Student: Which surface of the target does this binder cover? The target is UPF0225 protein CMN27_03935 from Gammaproteobacteria: MGDPNGVPRLRACPIRATISDPCSIAFPDVNCPCQSGAPYDDCCAPYHRGTSAPTPEALMRARYSAYALGDAAYVKASWHPDTRPHTLDLPADDRWLGLDVISSDAQADTGHVHFRAICRDDDGFAMLEERSRFLRERGQWFYLDGDHAVRALKPGRNDPCPCNSGRKFKKCCAA

The starting design is an 80-residue minibinder: SFNFNMEFKPEFMQDPEYRKLAQKYQRLARKYNKLMKKIAKKGPENMSIEEKQEKQQLKFDLFQTTFKILQRERRLEKMQ

Predicted complex (target, then binder):
Amino acid sequence: MGDPNGVPRLRACPIRATISDPCSIAFPDVNCPCQSGAPYDDCCAPYHRGTSAPTPEALMRARYSAYALGDAAYVKASWHPDTRPHTLDLPADDRWLGLDVISSDAQADTGHVHFRAICRDDDGFAMLEERSRFLRERGQWFYLDGDHAVRALKPGRNDPCPCNSGRKFKKCCAA
Amino acid sequence: SFNFNMEFKPEFMQDPEYRKLAQKYQRLARKYNKLMKKIAKKGPENMSIEEKQEKQQLKFDLFQTTFKILQRERRLEKMQ
Repeated sequence: MGDPNGVPRLRACPIRATISDPCSIAFPDVNCPCQSGAPYDDCCAPYHRGTSAPTPEALMRARYSAYALGDAAYVKASWHPDTRPHTLDLPADDRWLGLDVISSDAQADTGHVHFRAICRDDDGFAMLEERSRFLRERGQWFYLDGDHAVRALKPGRNDPCPCNSGRKFKKCCAA
Repeated sequence: SFNFNMEFKPEFMQDPEYRKLAQKYQRLARKYNKLMKKIAKKGPENMSIEEKQEKQQLKFDLFQTTFKILQRERRLEKMQ
């Protein structure tokens, strides 16, 4: 029973599991990167293994998880062929920490998701906000394009952590 | 849409890496804006597949470049 998406088994670690983090927790206790609150194996993993995402939101969460895990193949395969970039290199040192789906809808074969995502490096945080468009063809949802903005975040030490852990920044991601 | 209008911080233009990123952003944004003006004239329903793919490639490259610029700004701010 392997993982057909090629996602590596995460090593046991108490902090957020990423493909670039050498410290990880063992499956199935690893929460899905998409922040659904469910384990990866019960959330986005079936989609990475080939199950079609049933809604635009499910596809967006699976794509987010793929970005977080460095799974460029899934990101590219889930992109509509008409709009797919020719090159898609995922930076190994980006850490995606938070996802907030603000709204989503689907009508017939078109769909939309409005979301905010938090990414960090060693020096700070950035927020991506996007209004994404999706198209369903032959029963399968594809990412089409989106309108996005990127900005820096400067969390205060006593502010809630951007990763949505519920802890103060200084005792979570700033530690 | 024309949402690739990043303002660069003049105090960081002395940094060679920041300047290189800003120049790359400006080249990509110019290409994107030129493409979007062409699309606006002909109508988006008349975009070729090549134009749709070029649009997404430019957006992806602009996104990555923007992220690198913000990261460099944070590093330079910590050095002040």

Tutor: The binder's second helix lies across a target loop running from Trp79 to Asp94 and over strands bearing Trp96, Leu128, His148 and Val150. Aspartates border these largely nonpolar patches. All structures and outcomes here come from computation, not experiment.

Student: What does the binder mutation F60M do?

Tutor: Phe60, on that helix, rests against the target's Leu88. Predicted affinity is lower with methionine, so the starting design remains our reference, the best so far. The mutant cannot be placed reliably, but a flexible chain may cover this patch less well than a broad ring.

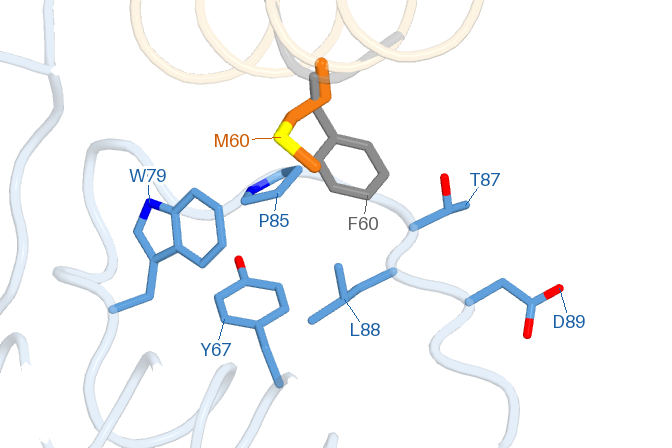
F60M is shown near target Leu88 and Asp89, with the old side chain gray, the new one orange and target residues blue. Here and below, any dashes link polar atoms that lie close in one sampled model; the text counts only contacts that most of the models share.

Student: What about I49Y?

Tutor: Ile49, early in the helix, touches the target's Asp82. The mutation is predicted to be deleterious and is dropped. Tyrosine's contacts are uncertain; its ring may be too bulky beside the loop.

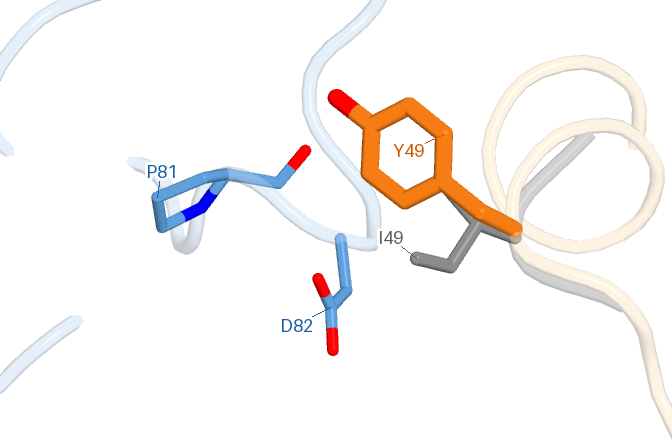
I49Y is overlaid on the earlier design's pose beside target Pro81 and Asp82.

Student: And F67L, farther along the helix?

Tutor: Phe67 lies against the target's Asp94, Cys119 and Ala126. Predicted affinity increases greatly, and this mutant becomes the reference. Leucine only grazes target Asp94, Trp96, Ala126 and Val150, so the benefit may come from relieving crowding while staying nonpolar.

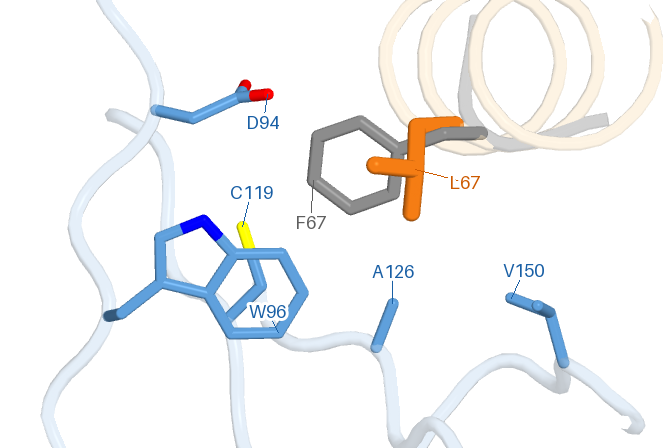
F67L is shown among target Asp94, Trp96, Cys119, Ala126 and Val150.

Student: How does I49Y fare with Leu67 in place?

Tutor: Ile49 still meets the target's Asp82. Predicted affinity is far lower with tyrosine, so isoleucine stays. Again no dependable bound arrangement emerges, consistent with a poor local fit that Leu67 does not remedy.

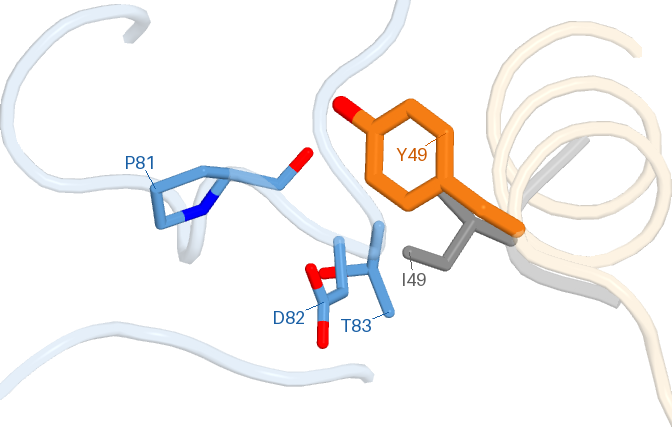
I49Y is superimposed on the earlier design's pose near target Pro81, Asp82 and Thr83.

Student: What happens with Q56D?

Tutor: Gln56, on the helix, nestles among the target's Trp79, Thr83, Pro85 and Asp145. Predicted affinity decreases sharply, and the reference stands. The mutant's placement is unclear, but a side chain both short and charged may be hard to accommodate there, especially near Asp145.

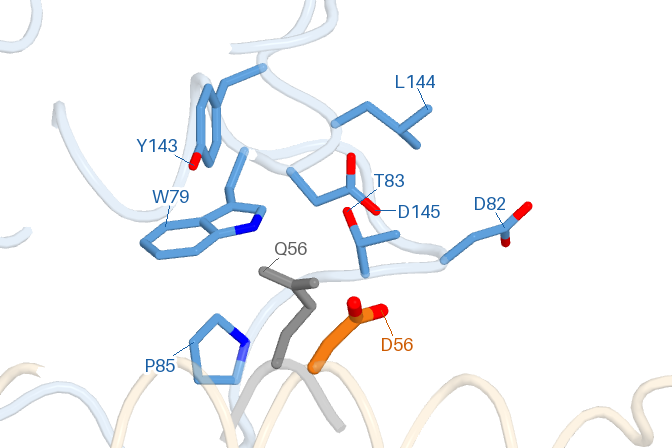
Q56D is shown with target Trp79, Thr83, Pro85 and Asp145.

Student: And R75Y?

Tutor: Arg75, late in the helix, leans on the target's Asp123. Tyrosine is predicted to be deleterious and is not kept. It hardly reaches Asp123, and losing a positive charge near that carboxylate probably matters.

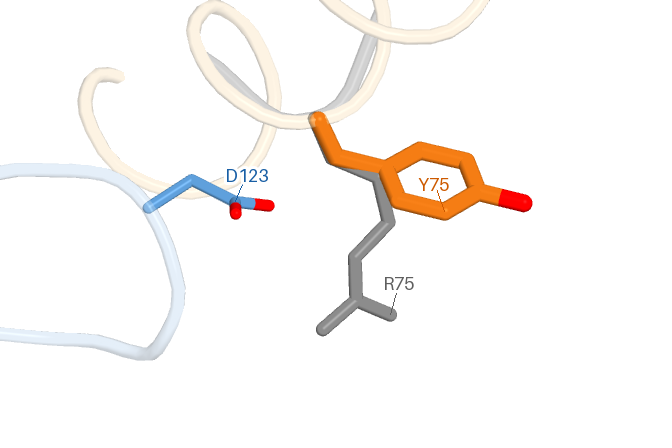
R75Y is shown beside target Asp123.

Student: What does Q64V do?

Tutor: Gln64 sits mid-helix against the target's Pro91. Predicted affinity is much higher, so Val64 joins the reference. Valine itself only brushes target Asp89 and Pro91, but binder Phe60 now reaches target Tyr67 and Asp89, and binder Leu67 meets Pro91. Meanwhile, the binder's Gln71 and Arg75 ease away from target Asp121 and Asp123. A compact nonpolar residue may let its neighbours settle against the loop.

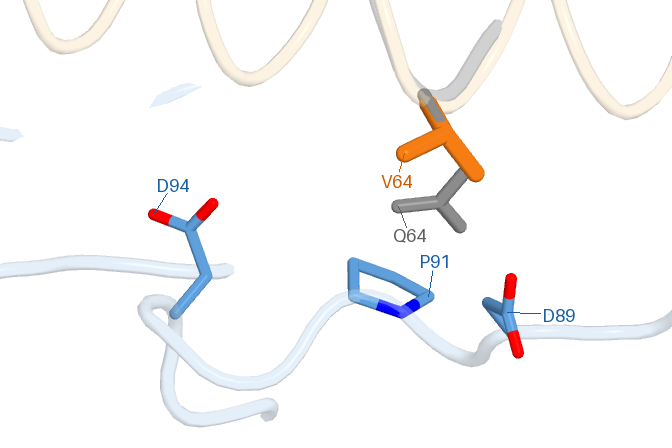
Q64V is shown with target Asp89, Pro91 and Asp94.

Student: What about F2Q?

Tutor: Phe2, in the binder's N-terminal loop, has no lasting contact with the target. The mutation is predicted to be beneficial and is carried forward. Gln2 lies against target Asp147 and His148, hydrogen bonding to the histidine's backbone and side chain, while binder Lys59 gains a salt bridge to Asp147. The amide probably anchors the loop through bonds that phenylalanine's ring cannot make.

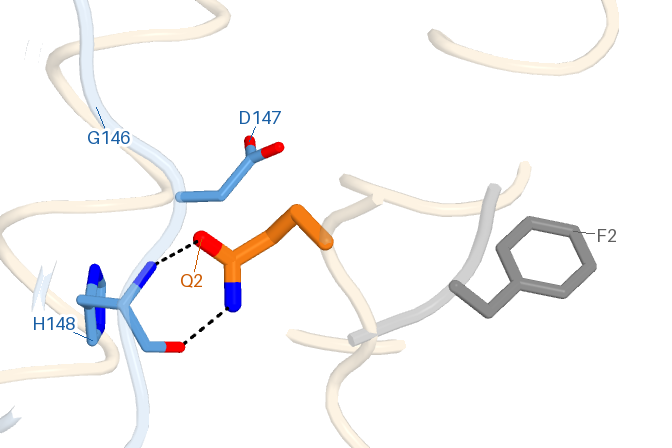
F2Q is shown near target Asp147 and His148, with the old binder laid onto the new pose.

Student: How does R75K compare?

Tutor: In this reference, Arg75 only skims the target's Asp123. The change is predicted to be neutral, so arginine stays. Lysine makes similarly faint contact, and binder Gln2 loses its packing against target His148. Given the tyrosine result, charge may matter more here than exact shape.

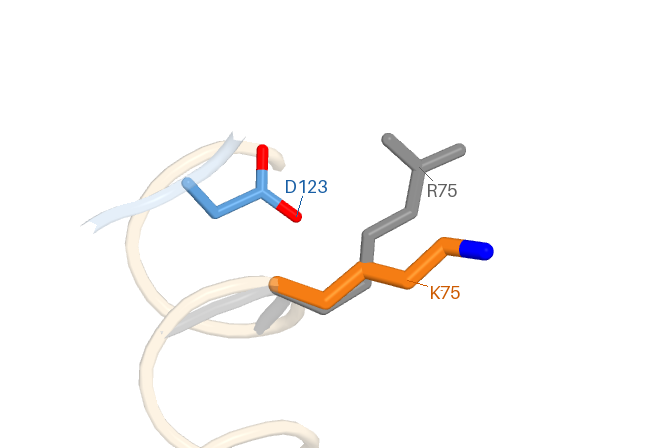
R75K is shown next to target Asp123.

Student: And Q71R?

Tutor: Gln71, on the helix, touches and hydrogen bonds to the target's Asp94. Predicted affinity is essentially unchanged, and the reference holds. Arginine instead contacts target Asp93 and Asp121, forming a salt bridge with Asp93. It seems to trade one polar interaction for another of similar worth.

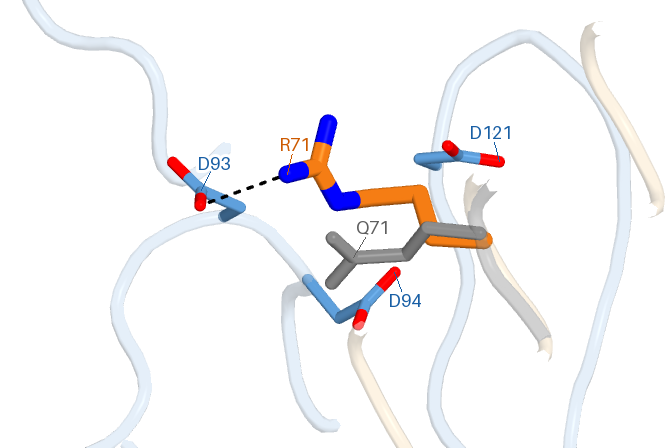
Q71R is shown among target Asp93, Asp94 and Asp121.

Student: What does Q56E do?

Tutor: Gln56 still contacts the target's Trp79, Thr83, Pro85 and Asp145, and here also hydrogen bonds to Asp145. Glutamate is predicted to be neutral and is not adopted. It preserves the packing but puts negative charge near Asp145. Binder Lys55 and Lys59 lose their salt bridges to that residue, and Lys59 its bridge to target Asp147. The contacts do not explain why this costs so little, though glutamate's extra length may permit a fit that aspartate cannot manage.

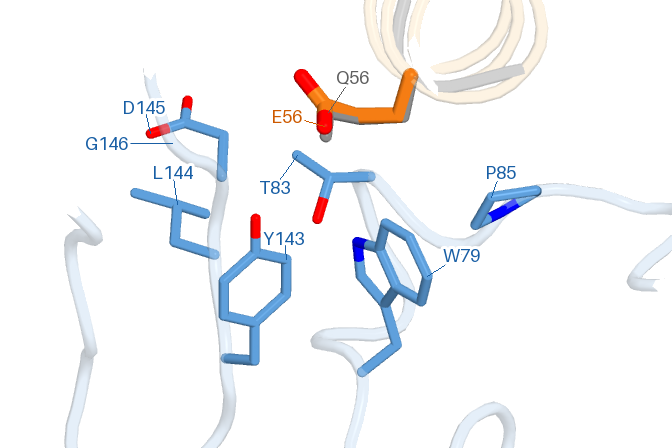
Q56E is shown amid target Trp79, Thr83, Pro85 and Asp145.

Student: What about F4N?

Tutor: Phe4, in the binder's N-terminal loop, presses on the target's His148. Predicted affinity decreases, so phenylalanine is retained. Asn4 finds no stable partner. Binder Gln2 loses its contact with target Asp147 and its bond to the His148 backbone, and binder Lys52 parts from target Thr83. The ring may help hold Gln2 in position.

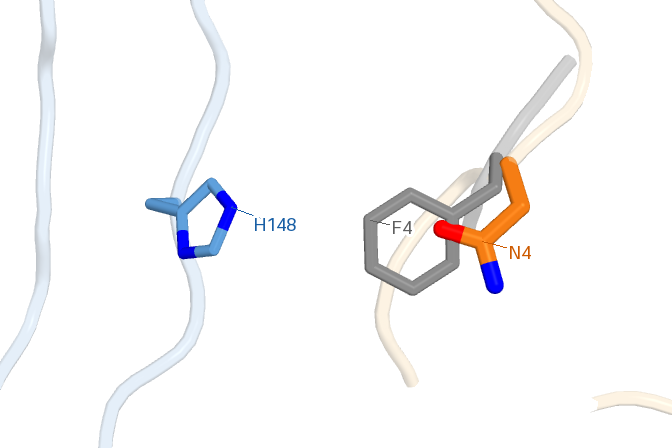
F4N is shown beside target His148.

Student: And Q56N?

Tutor: This replaces the glutamine that lies against target Trp79, Thr83 and Pro85 and bonds to Asp145. Predicted affinity stays about level, leaving the reference as it is. Asparagine keeps the loop contacts and hydrogen bonds to the Thr83 backbone, but leaves Asp145, as do the salt bridges from binder Lys55 and Lys59. Binder Gln53 gains contact with target Arg84. Shortening or charge alone thus seems tolerable, unlike both together, although Q56D is judged against an earlier reference.

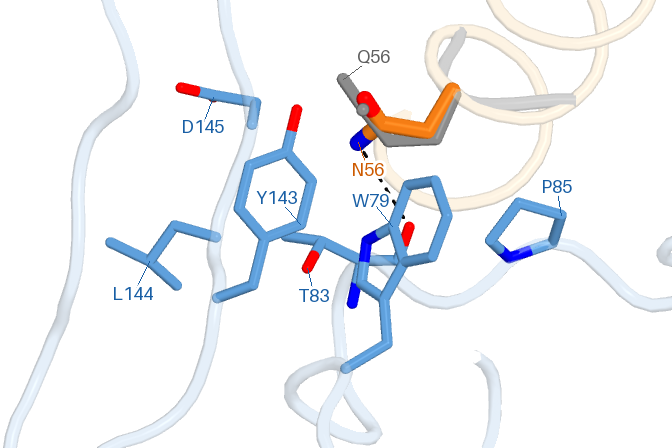
Q56N is shown near target Trp79, Thr83, Pro85 and Asp145.

Student: How does F4S fare?

Tutor: It removes the ring resting on the target's His148. Predicted affinity is lower, and the mutant is set aside. Serine makes no persistent contact, and binder Gln2 loses its hydrogen bonds to His148 and its contact with target Asp147. As with asparagine, a small polar residue appears unable to support this loop.

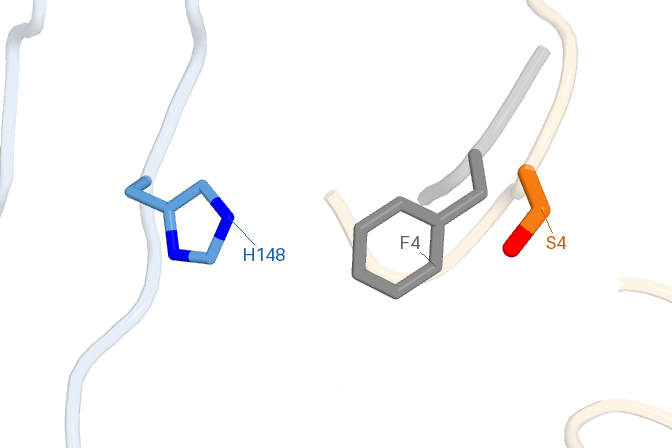
F4S is shown next to target His148.

Student: What happens with Q53Y?

Tutor: Gln53, on the helix, touches the target's Thr83 and hydrogen bonds to its His86 and the backbone of its Pro81. The mutation is predicted to be strongly deleterious, so glutamine stays. There is no trustworthy model of the new contacts, but a large, rigid ring probably cannot reproduce the amide's bonds.

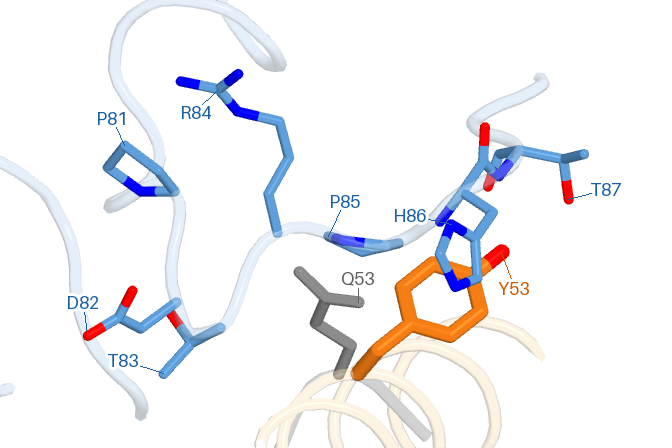
Q53Y is overlaid on the earlier design's pose near target Pro81, Thr83 and His86.

Student: Which design is best overall?

Tutor: F2Q+Q64V+F67L, with far higher predicted affinity than the start and a confidently modelled interface. Its sequence is: SQNFNMEFKPEFMQDPEYRKLAQKYQRLARKYNKLMKKIAKKGPENMSIEEKQEKQQLKFDLFVTTLKILQRERRLEKMQ

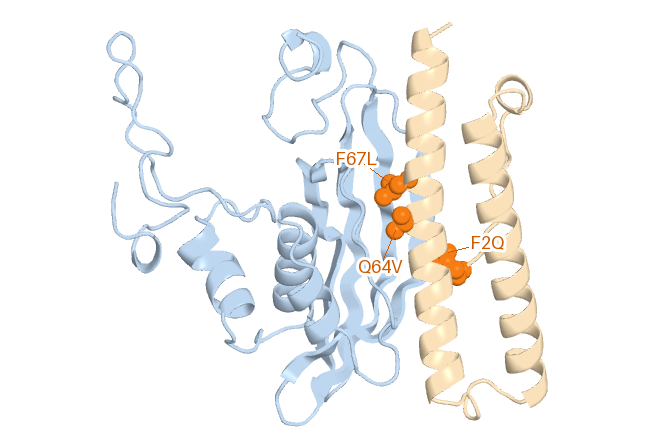
The whole complex is shown with the target pale blue, the binder pale orange and the side chains of F2Q+Q64V+F67L as orange spheres.

Student: So what does this target want from a binder?

Tutor: The predictions favor a nonpolar helix face with carefully sized side chains: aromatic Phe60 on target Leu88, and compact Val64 and Leu67 near target Pro91. Binder Phe63, Thr66 and Leu70 cover the strands around target Val150, though no mutant tests them.

Around that centre, they favor Ile49 and a hydrogen-bonding Gln53 against the target's loop, with glutamine, glutamate or asparagine at binder position 56. Target His148 suits an amide at binder position 2 supported by a ring at position 4. The acidic rim pairs with binder Lys55, Lys59, Arg74 and Lys78, although some of those salt bridges appear dispensable. Binder position 71 accepts glutamine or arginine, and 75 arginine or lysine.

The predictions argue against tyrosine at 49, 53 or 75, aspartate at 56, methionine at 60, phenylalanine at 67 and small polar residues at 4.